The binder covered a mixed surface on UPF0738 protein MJG50_12915 from Bacillaceae: strands bearing hydrophobic and charged side chains, a neighboring helix, and polar loops. It was a 63-residue minibinder that met this surface mainly through its first helix and third strand.

Target sequence: MQKHIEINNFQLLNDKLMLEGNCSNISTDSLKASGQMLVDSDSYAFIYKLENEQEYIYVRLTIELWTALKNVINNRLPVVLQLNGLKIELENIIEELTYLISNIEGNANYGEEMVAKVEEAFL

Starting binder sequence: MKTKAEKRAEHIADDFIEFGDGELYESEENPDQYVLEKDGIQDYFSKDELKEGLKVLLKRLKQ

Modelled complex:
């Protein structure tokens, strides 16, 4: 079963985007940013992978975050995830997100609605 | 320090390990493009990116 972290709050500051996630059933020992992202086109989410020595943990970046993520790209801001006092910078997120957006633009493989939502939010 | 292309190849190699029971297919819309998919989660790459990712996997198996 793939482990997920949902973002339940976020704040766009002048110098960074802060995300707050819930990790009630996930060990934070050795948890770090992988620098890798994926797409969940069925649920309209970008996935940022965290990793520990055992597995990947998927941080779900759903539509309500996309306006803030556009600002991150435009202003080249760092993104920091807070998990119960642990702070993890989501390294490489701008590069990965920009790559994914370019793949989705005009690409029916991702589904008509996903393409439309990404184009509206980022392009 | 890894280049952008090297990071991408490592990413693809990691996805093959993670999605080993998933599907790999060629995009009908973009014939030089490939998708590795499991349960709606996708990694999408060019033919050249796929080749580089597979080279990384082969190198790992030799170690």
């Amino acid at each position: 079963m793939q482990k997920h972290i949902e973002i339940n709050n976020f704040q766009l500051l002048n110098d960074k985007l802060m995300l707050e996630g819930n990790c009630s059933n996930i060990s934070t020992d050795s948890l770090k940013a992988s620098g890798q992202m994926l797409v969940d086109s069925d649920s309209y989410a970008f996935i940022y992978k965290l990793e520990n020595e055992q597995e990947y943990i998927y941080v779900r970046l759903t539509i309500e975050l996309w306006t803030a993520l556009k600002n991150v790209i435009n202003n080249r801001l760092p993104v920091v995830l807070q998990l119960n006092g642990l702070k993890i910078e989501l390294e490489n997120i701008i590069e990965e997100l920009t790559y994914l957006i370019s793949n989705i633009e005009g690409n029916a493989n991702y589904g008509e609605e996903m393409v439309a939502k990404v184009e509206e939010a980022f392009l | 320090m890894k280049t952008k292309a090297e990071k991408r190849a490592e990413h693809i190699a990691d996805d093959f390990i993670e999605f080993g029971d998933g599907e790999l297919y060629e995009s009908e819309e973009n014939p030089d493009q490939y998708v590795l998919e499991k349960d709606g989660i996708q990694d999408y790459f060019s033919k050249d990116e796929l080749k580089e990712g597979l080279k990384v996997l082969l190198k790992r198996l030799k170690q």

All structures and outcomes here were computed from models of the interface, and none was measured. Each trial began from the best design so far and was compared with it. Mutations always refer to the binder.

## Trial 1: H11V

H11, in the first helix, lay against target Q36 and hydrogen-bonded to E96 and the M37 backbone. H11V was predicted to be strongly deleterious. The binder could no longer be placed reliably, perhaps because valine is too short for this site and suits helices poorly.

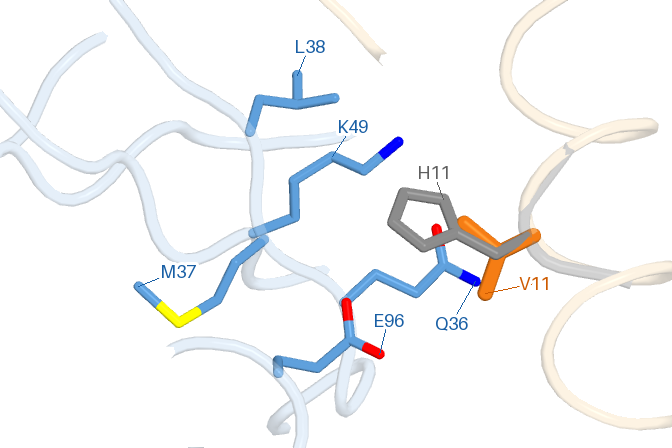
H11V near target Q36, M37 and E96, with the old side chain gray, the new one orange and target residues blue. Throughout, dashed lines are the polar contacts of just the one model drawn; the text goes by what most predictions agree on, which may be fewer bonds.

## Trial 2: E18D

E18D shortened a first-helix glutamate that formed a salt bridge with target K49, rested against Y56 and Y58, and hydrogen-bonded to Y58. The predicted effect was severely deleterious, leaving the binding arrangement uncertain. Aspartate keeps the charge, so reach or helix stability probably mattered too.

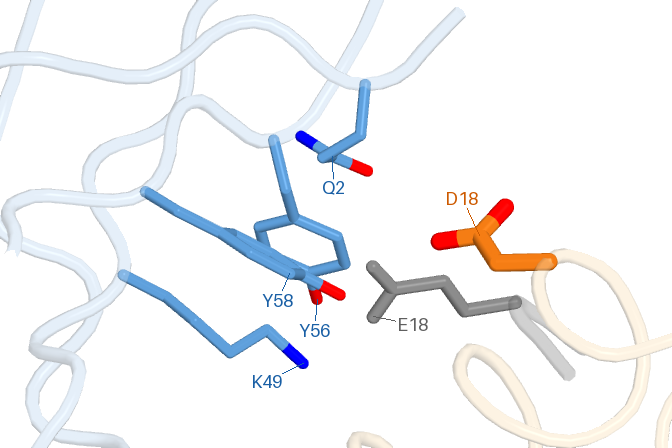
E18D beside target K49, Y56 and Y58.

## Trial 3: K7S

K7S replaced a first-helix lysine that only grazed target N92 and E95. It was predicted to be highly deleterious, and no dependable complex emerged. Such faint contacts did not explain the loss, though serine's weaker preference for helices may have contributed.

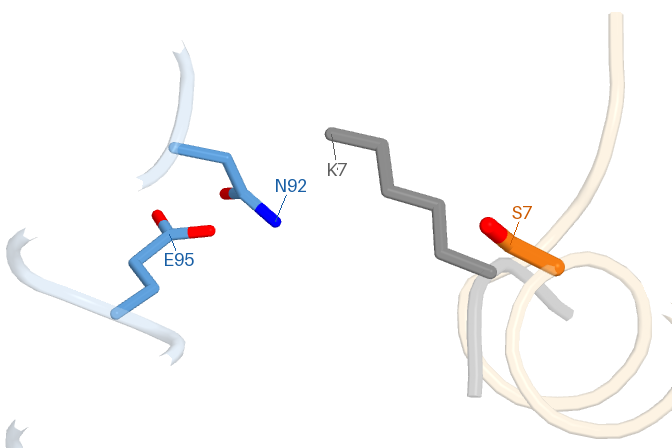
K7S with target N92 and E95.

## Trial 4: D15S, E29K and F45A

D15S removed the first helix's aspartate salt bridge to target K49, E29K reversed a loop charge beside target A108, and F45A trimmed a third-strand ring that brushed target Y99. Together they were predicted to be deleterious.

S15 hardly reached target K49, while K29 contacted target N107 and hydrogen-bonded to the S102 and E105 backbones. Binder Y44 lost its backbone hydrogen bonds to target Y99 and N103. The losses apparently outweighed the gains, but no single mutation could be blamed.

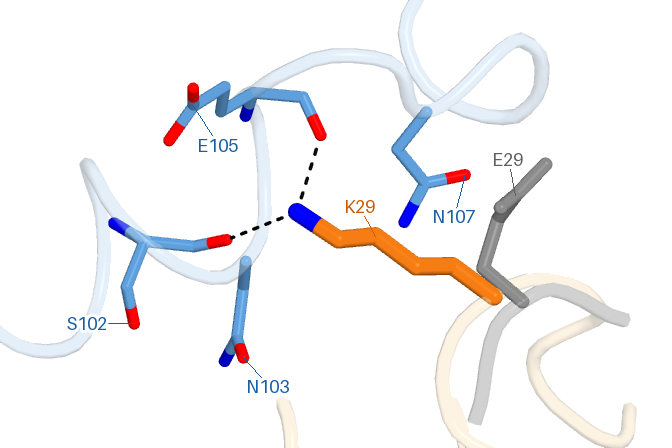
E29K near target S102, E105 and N107, with the old binder overlaid on the new pose.

## Trial 5: I41V

I41, in the third strand, nestled among target L38, D40 and Y58. Shortening it with I41V was predicted to be neutral, and the starting design was kept. Valine retained those neighbors and added target I47, suggesting that either branched hydrophobic side chain could cover the patch.

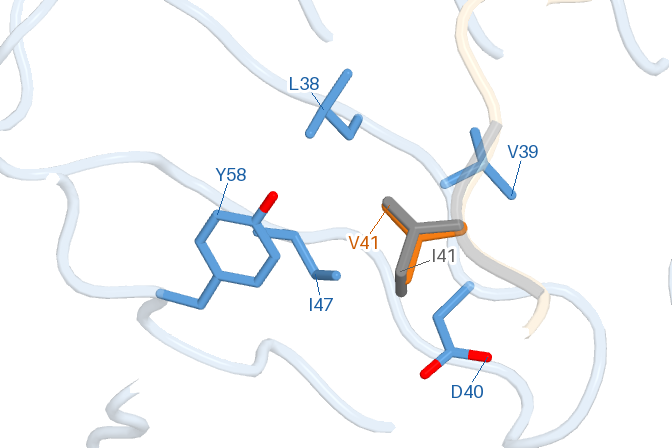
I41V among target L38, D40, I47 and Y58.

## Trial 6: E18M

E18M put a long, uncharged side chain where glutamate had engaged target K49, Y56 and Y58. The mutation was predicted to be strongly deleterious, with no trustworthy placement of the binder. Methionine suits helices and has the length, so the missing carboxylate was the likely problem.

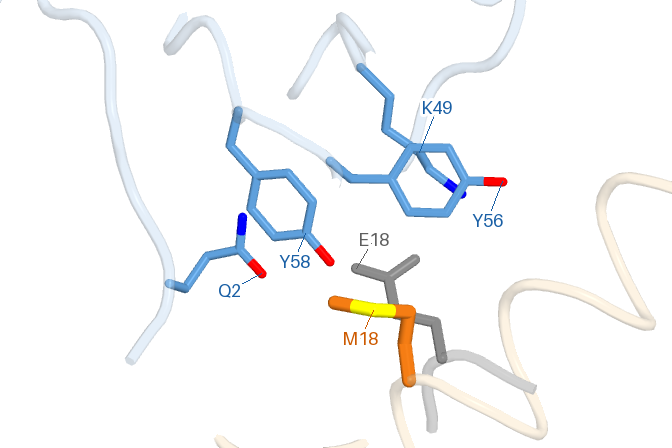
E18M beside target K49, Y56 and Y58.

## Trial 7: D15Q

D15Q exchanged the aspartate paired with target K49 for a longer, neutral amide. A sharply deleterious effect was predicted, and the model was too uncertain to show new contacts. Glutamine can form hydrogen bonds but not a salt bridge, which suggested that this position needed its charge.

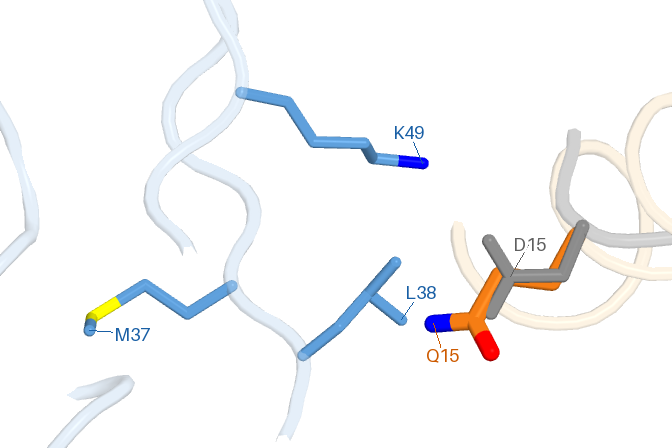
D15Q near target M37, L38 and K49.

## Trial 8: K7H

K7H introduced a ring where lysine had lightly met target N92 and E95. The change was predicted to be neutral and was not carried forward. Histidine sat against target G35 and hydrogen-bonded to its backbone and to N92. These additions may merely have compensated for whatever lysine had supplied.

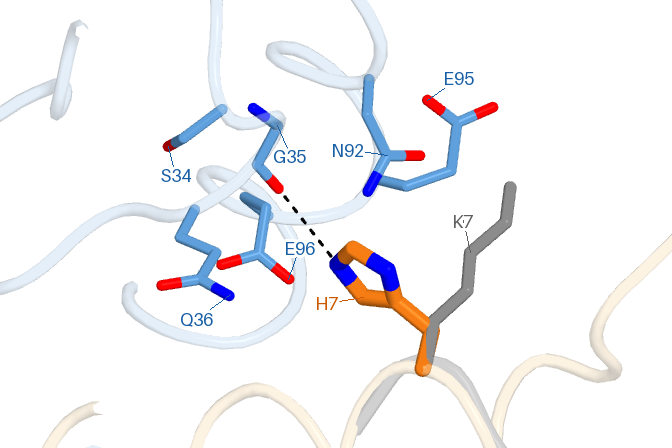
K7H with target G35, N92 and E95.

## Trial 9: D14L, E18K and E49R

D14L removed a first-helix aspartate hydrogen-bonded to target Q36 and Y56. E18K reversed the charge facing target K49, and E49R replaced a second-helix glutamate that leaned on and hydrogen-bonded to target Y99. The combination was predicted to be severely deleterious and gave no credible binding arrangement. Repulsion between binder K18 and target K49 was one plausible cause, though it was not isolated.

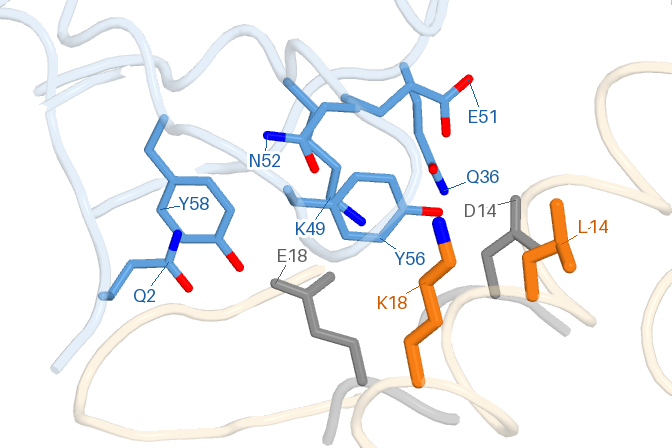
E18K and D14L near target Q36, K49, Y56 and Y58.

## Trial 10: Y44I

Y44I replaced a third-strand tyrosine that contacted target N103, N107, N109 and Y110. The tyrosine also hydrogen-bonded to N107 and, through its backbone, to target Y99 and N103. This mutation was predicted to be beneficial and became part of the best design so far.

I44 kept the backbone bond to target N103 and stayed against N109 and Y110. Although some contacts disappeared, binder Q33 gained hydrogen bonds to target N107 and N109, and binder S27 gained one to N109. The smaller side chain may have let the binder's loop approach these asparagines, whose amides both donate and accept hydrogen bonds.

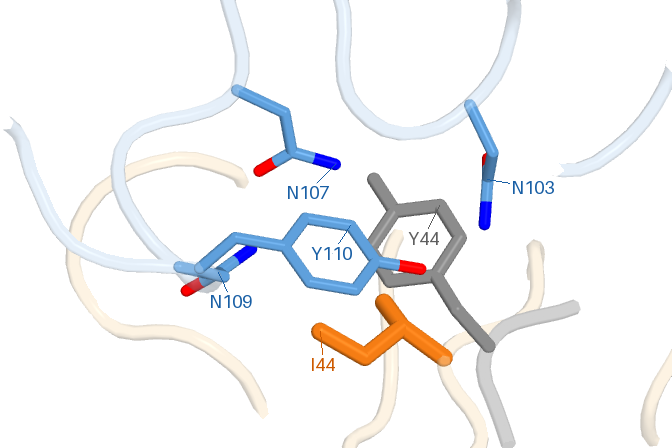
Y44I among target N103, N107, N109 and Y110.

## Trial 11: D14G

D14 now hydrogen-bonded only to target Q36. Removing its side chain with D14G was predicted to be highly deleterious. Glycine made no lasting target contact, and its flexibility may have destabilized the first helix, a cost beyond the lost bond.

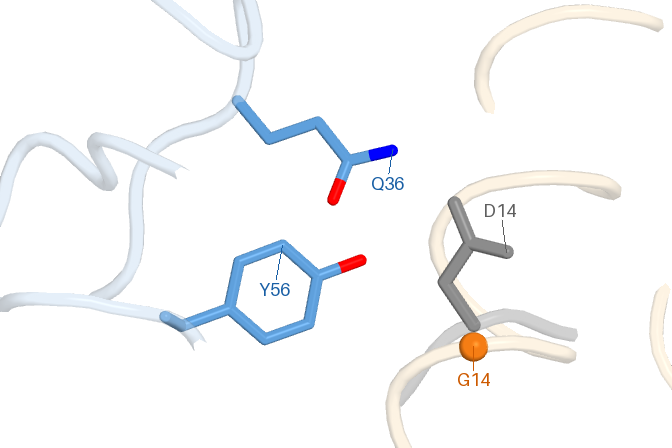
D14G with target Q36 and Y56.

## Trial 12: H11Q, I41V and I44Y

H11Q replaced the histidine contacting target Q36, M37 and E96. I41V shortened the side chain over target L38, D40 and Y58, and I44Y restored tyrosine beside target N103, N109 and Y110. The set was predicted to be strongly deleterious, with the binder's position unresolved. I41V had earlier been neutral, so suspicion fell on undoing Y44I and losing the ring at position 11, without separating the two.

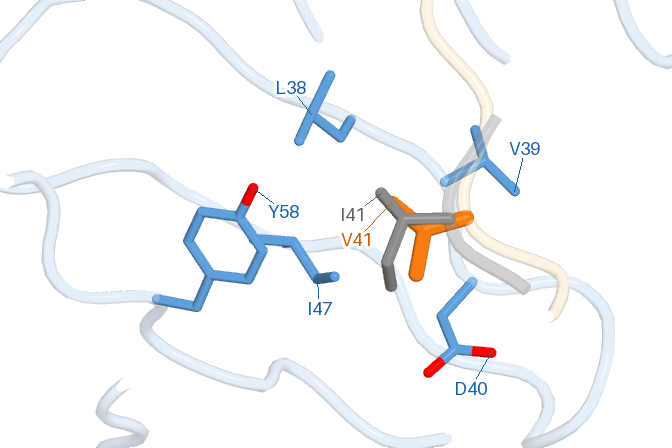
I41V near target L38, D40, I47 and Y58.

## Trial 13: D14A, S27K and I41M

D14A and the loop mutation S27K replaced hydrogen-bond partners of target Q36 and N109, respectively, while I41M altered the residue covering target L38, D40 and Y58. Their joint effect was predicted to be severely deleterious. Without a reliable complex, the cause stayed unclear: lost polar contacts and crowding by longer side chains were both possible.

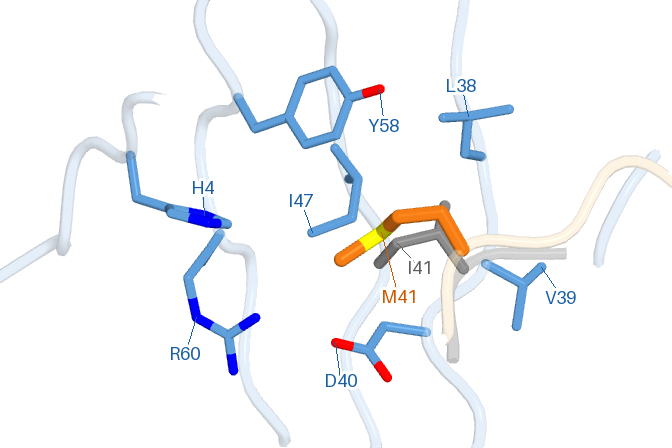
I41M among target L38, D40, I47 and Y58.

## Trial 14: H11F, S27A and E29D

H11F replaced the histidine hydrogen-bonded to target E96 and the M37 backbone. In the loop, S27A removed the hydroxyl bonded to target N109, and E29D shortened a glutamate that skimmed target A108. The three were predicted to be beneficial together, and all were carried forward.

F11 lay against target G35, Q36 and E96, while A27 and D29 made only glancing contacts. Binder R8 traded its hydrogen bond to target Y99 for a salt bridge with E96, and binder D15 took over from D14 in bonding to target Q36. A broad ring at position 11 may have mattered more than histidine's hydrogen bonds, but no mutation could be credited alone.

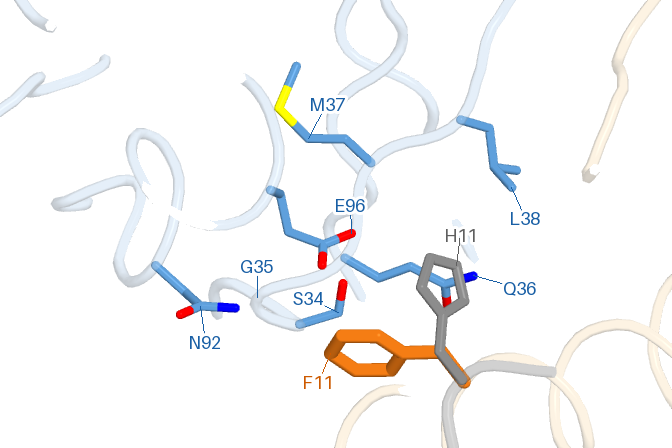
H11F beside target G35, Q36, M37 and E96.

## Trial 15: R8P

R8P replaced the first-helix arginine that paired with target E96 and rested on Y99. A strongly deleterious effect was predicted. Proline held no persistent target contact, and binder K4 and K7 lost interactions with target E95. Lacking a backbone amide hydrogen, proline probably distorted the helix as well as removing the salt bridge.

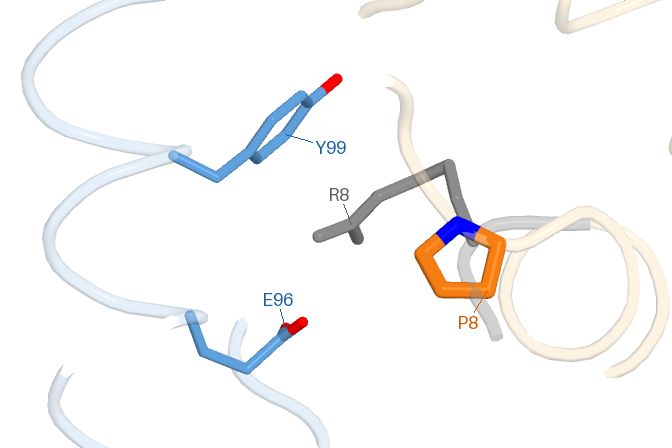
R8P with target E96 and Y99.

## Trial 16: L24F

L24F enlarged a first-strand leucine that had no sustained contact with the target. It was predicted to be beneficial and joined the best design so far. F24 also stayed clear of the target, but binder A27 settled against target N109, while binder D29 met target A108 and hydrogen-bonded through its backbone to N109. The ring may have repositioned the loop by changing the binder's internal packing.

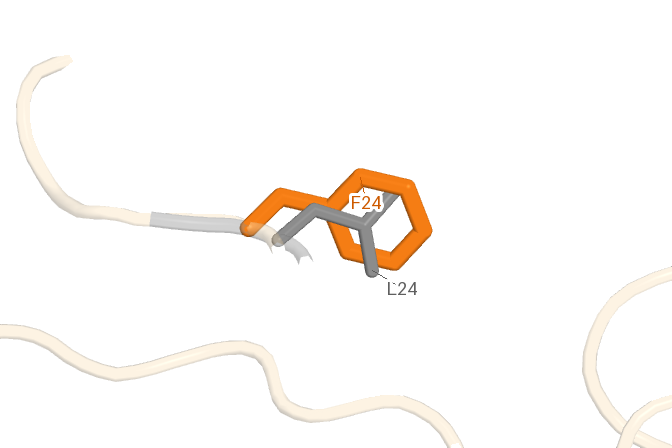
L24F, with no target residue close enough to be drawn.

## Trial 17: D43G

D43, in the third strand, lay against target L38. D43G was predicted to be deleterious. Glycine lost that contact, and despite gains elsewhere, the salt bridge between binder D15 and target K49 vanished along with some loop packing. A more flexible strand may have shifted the whole interface.

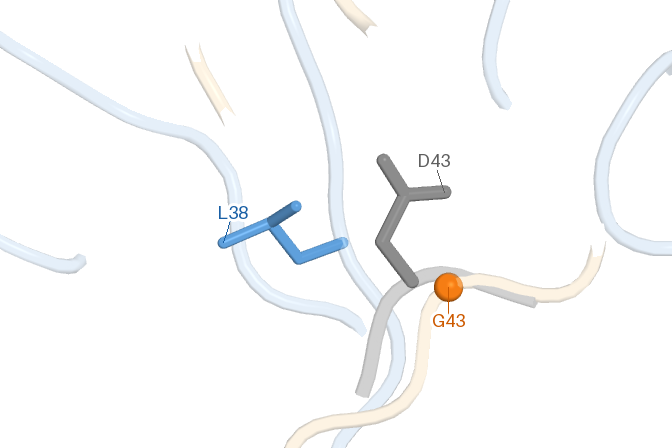
D43G beside target L38.

## Trial 18: Q33K

Q33K replaced a loop glutamine hydrogen-bonded to target N103, N107 and N109. The predicted outcome was deleterious. Lysine kept only the N103 bond, while the loop lost packing and binder D15 lost its salt bridge. Lysine's side chain can only donate hydrogen bonds, so it probably matched the asparagines less well than an amide.

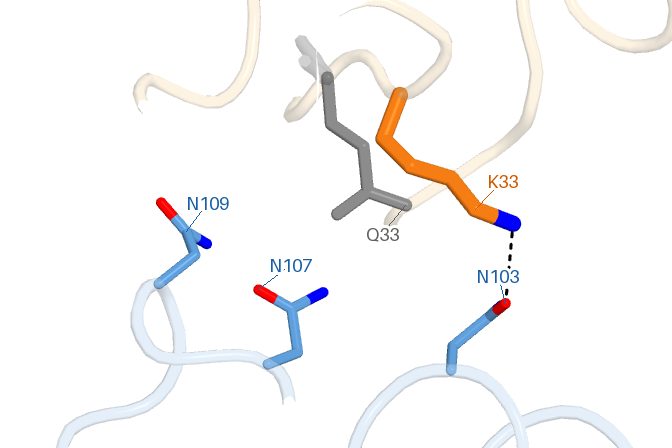
Q33K near target N103, N107 and N109.

## The final design and what the target wants

The overall best design came from trial 16 and carried H11F, L24F, S27A, E29D and Y44I. Together these were predicted to be strongly beneficial relative to the start, with a confidently modelled interface.

Final binder sequence: MKTKAEKRAEFIADDFIEFGDGEFYEAEDNPDQYVLEKDGIQDIFSKDELKEGLKVLLKRLKQ

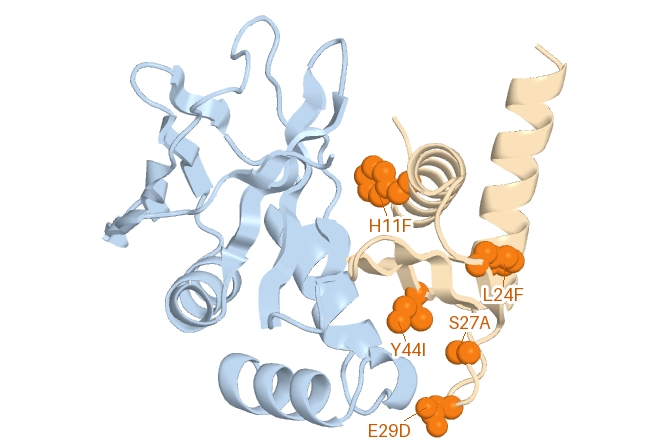
The final complex, with the target pale blue, the binder pale orange and side chains that differ from the start as orange spheres.

Along the binder's first helix, the predictions favored aspartate at 15 and glutamate at 18 facing target K49, a ring at 11 over target Q36, and arginine at 8 beside target E96 and Y99. Position 7 accepted lysine or histidine, and aspartate remained the best option tried at 14.

In the third strand, they favored isoleucine or valine at 41 over target L38 and Y58, aspartate over glycine at 43, and isoleucine over tyrosine at 44, while binder Q42 paired backbones with target V39. The target's asparagine cluster appeared to suit glutamine at 33 in a closely fitting loop, helped indirectly by phenylalanine at 24.

The predictions argued against neutralizing or shortening the acids facing target K49, placing small side chains at binder positions 7 and 11, and putting glycine or proline into the contacting helix or glycine into the strand.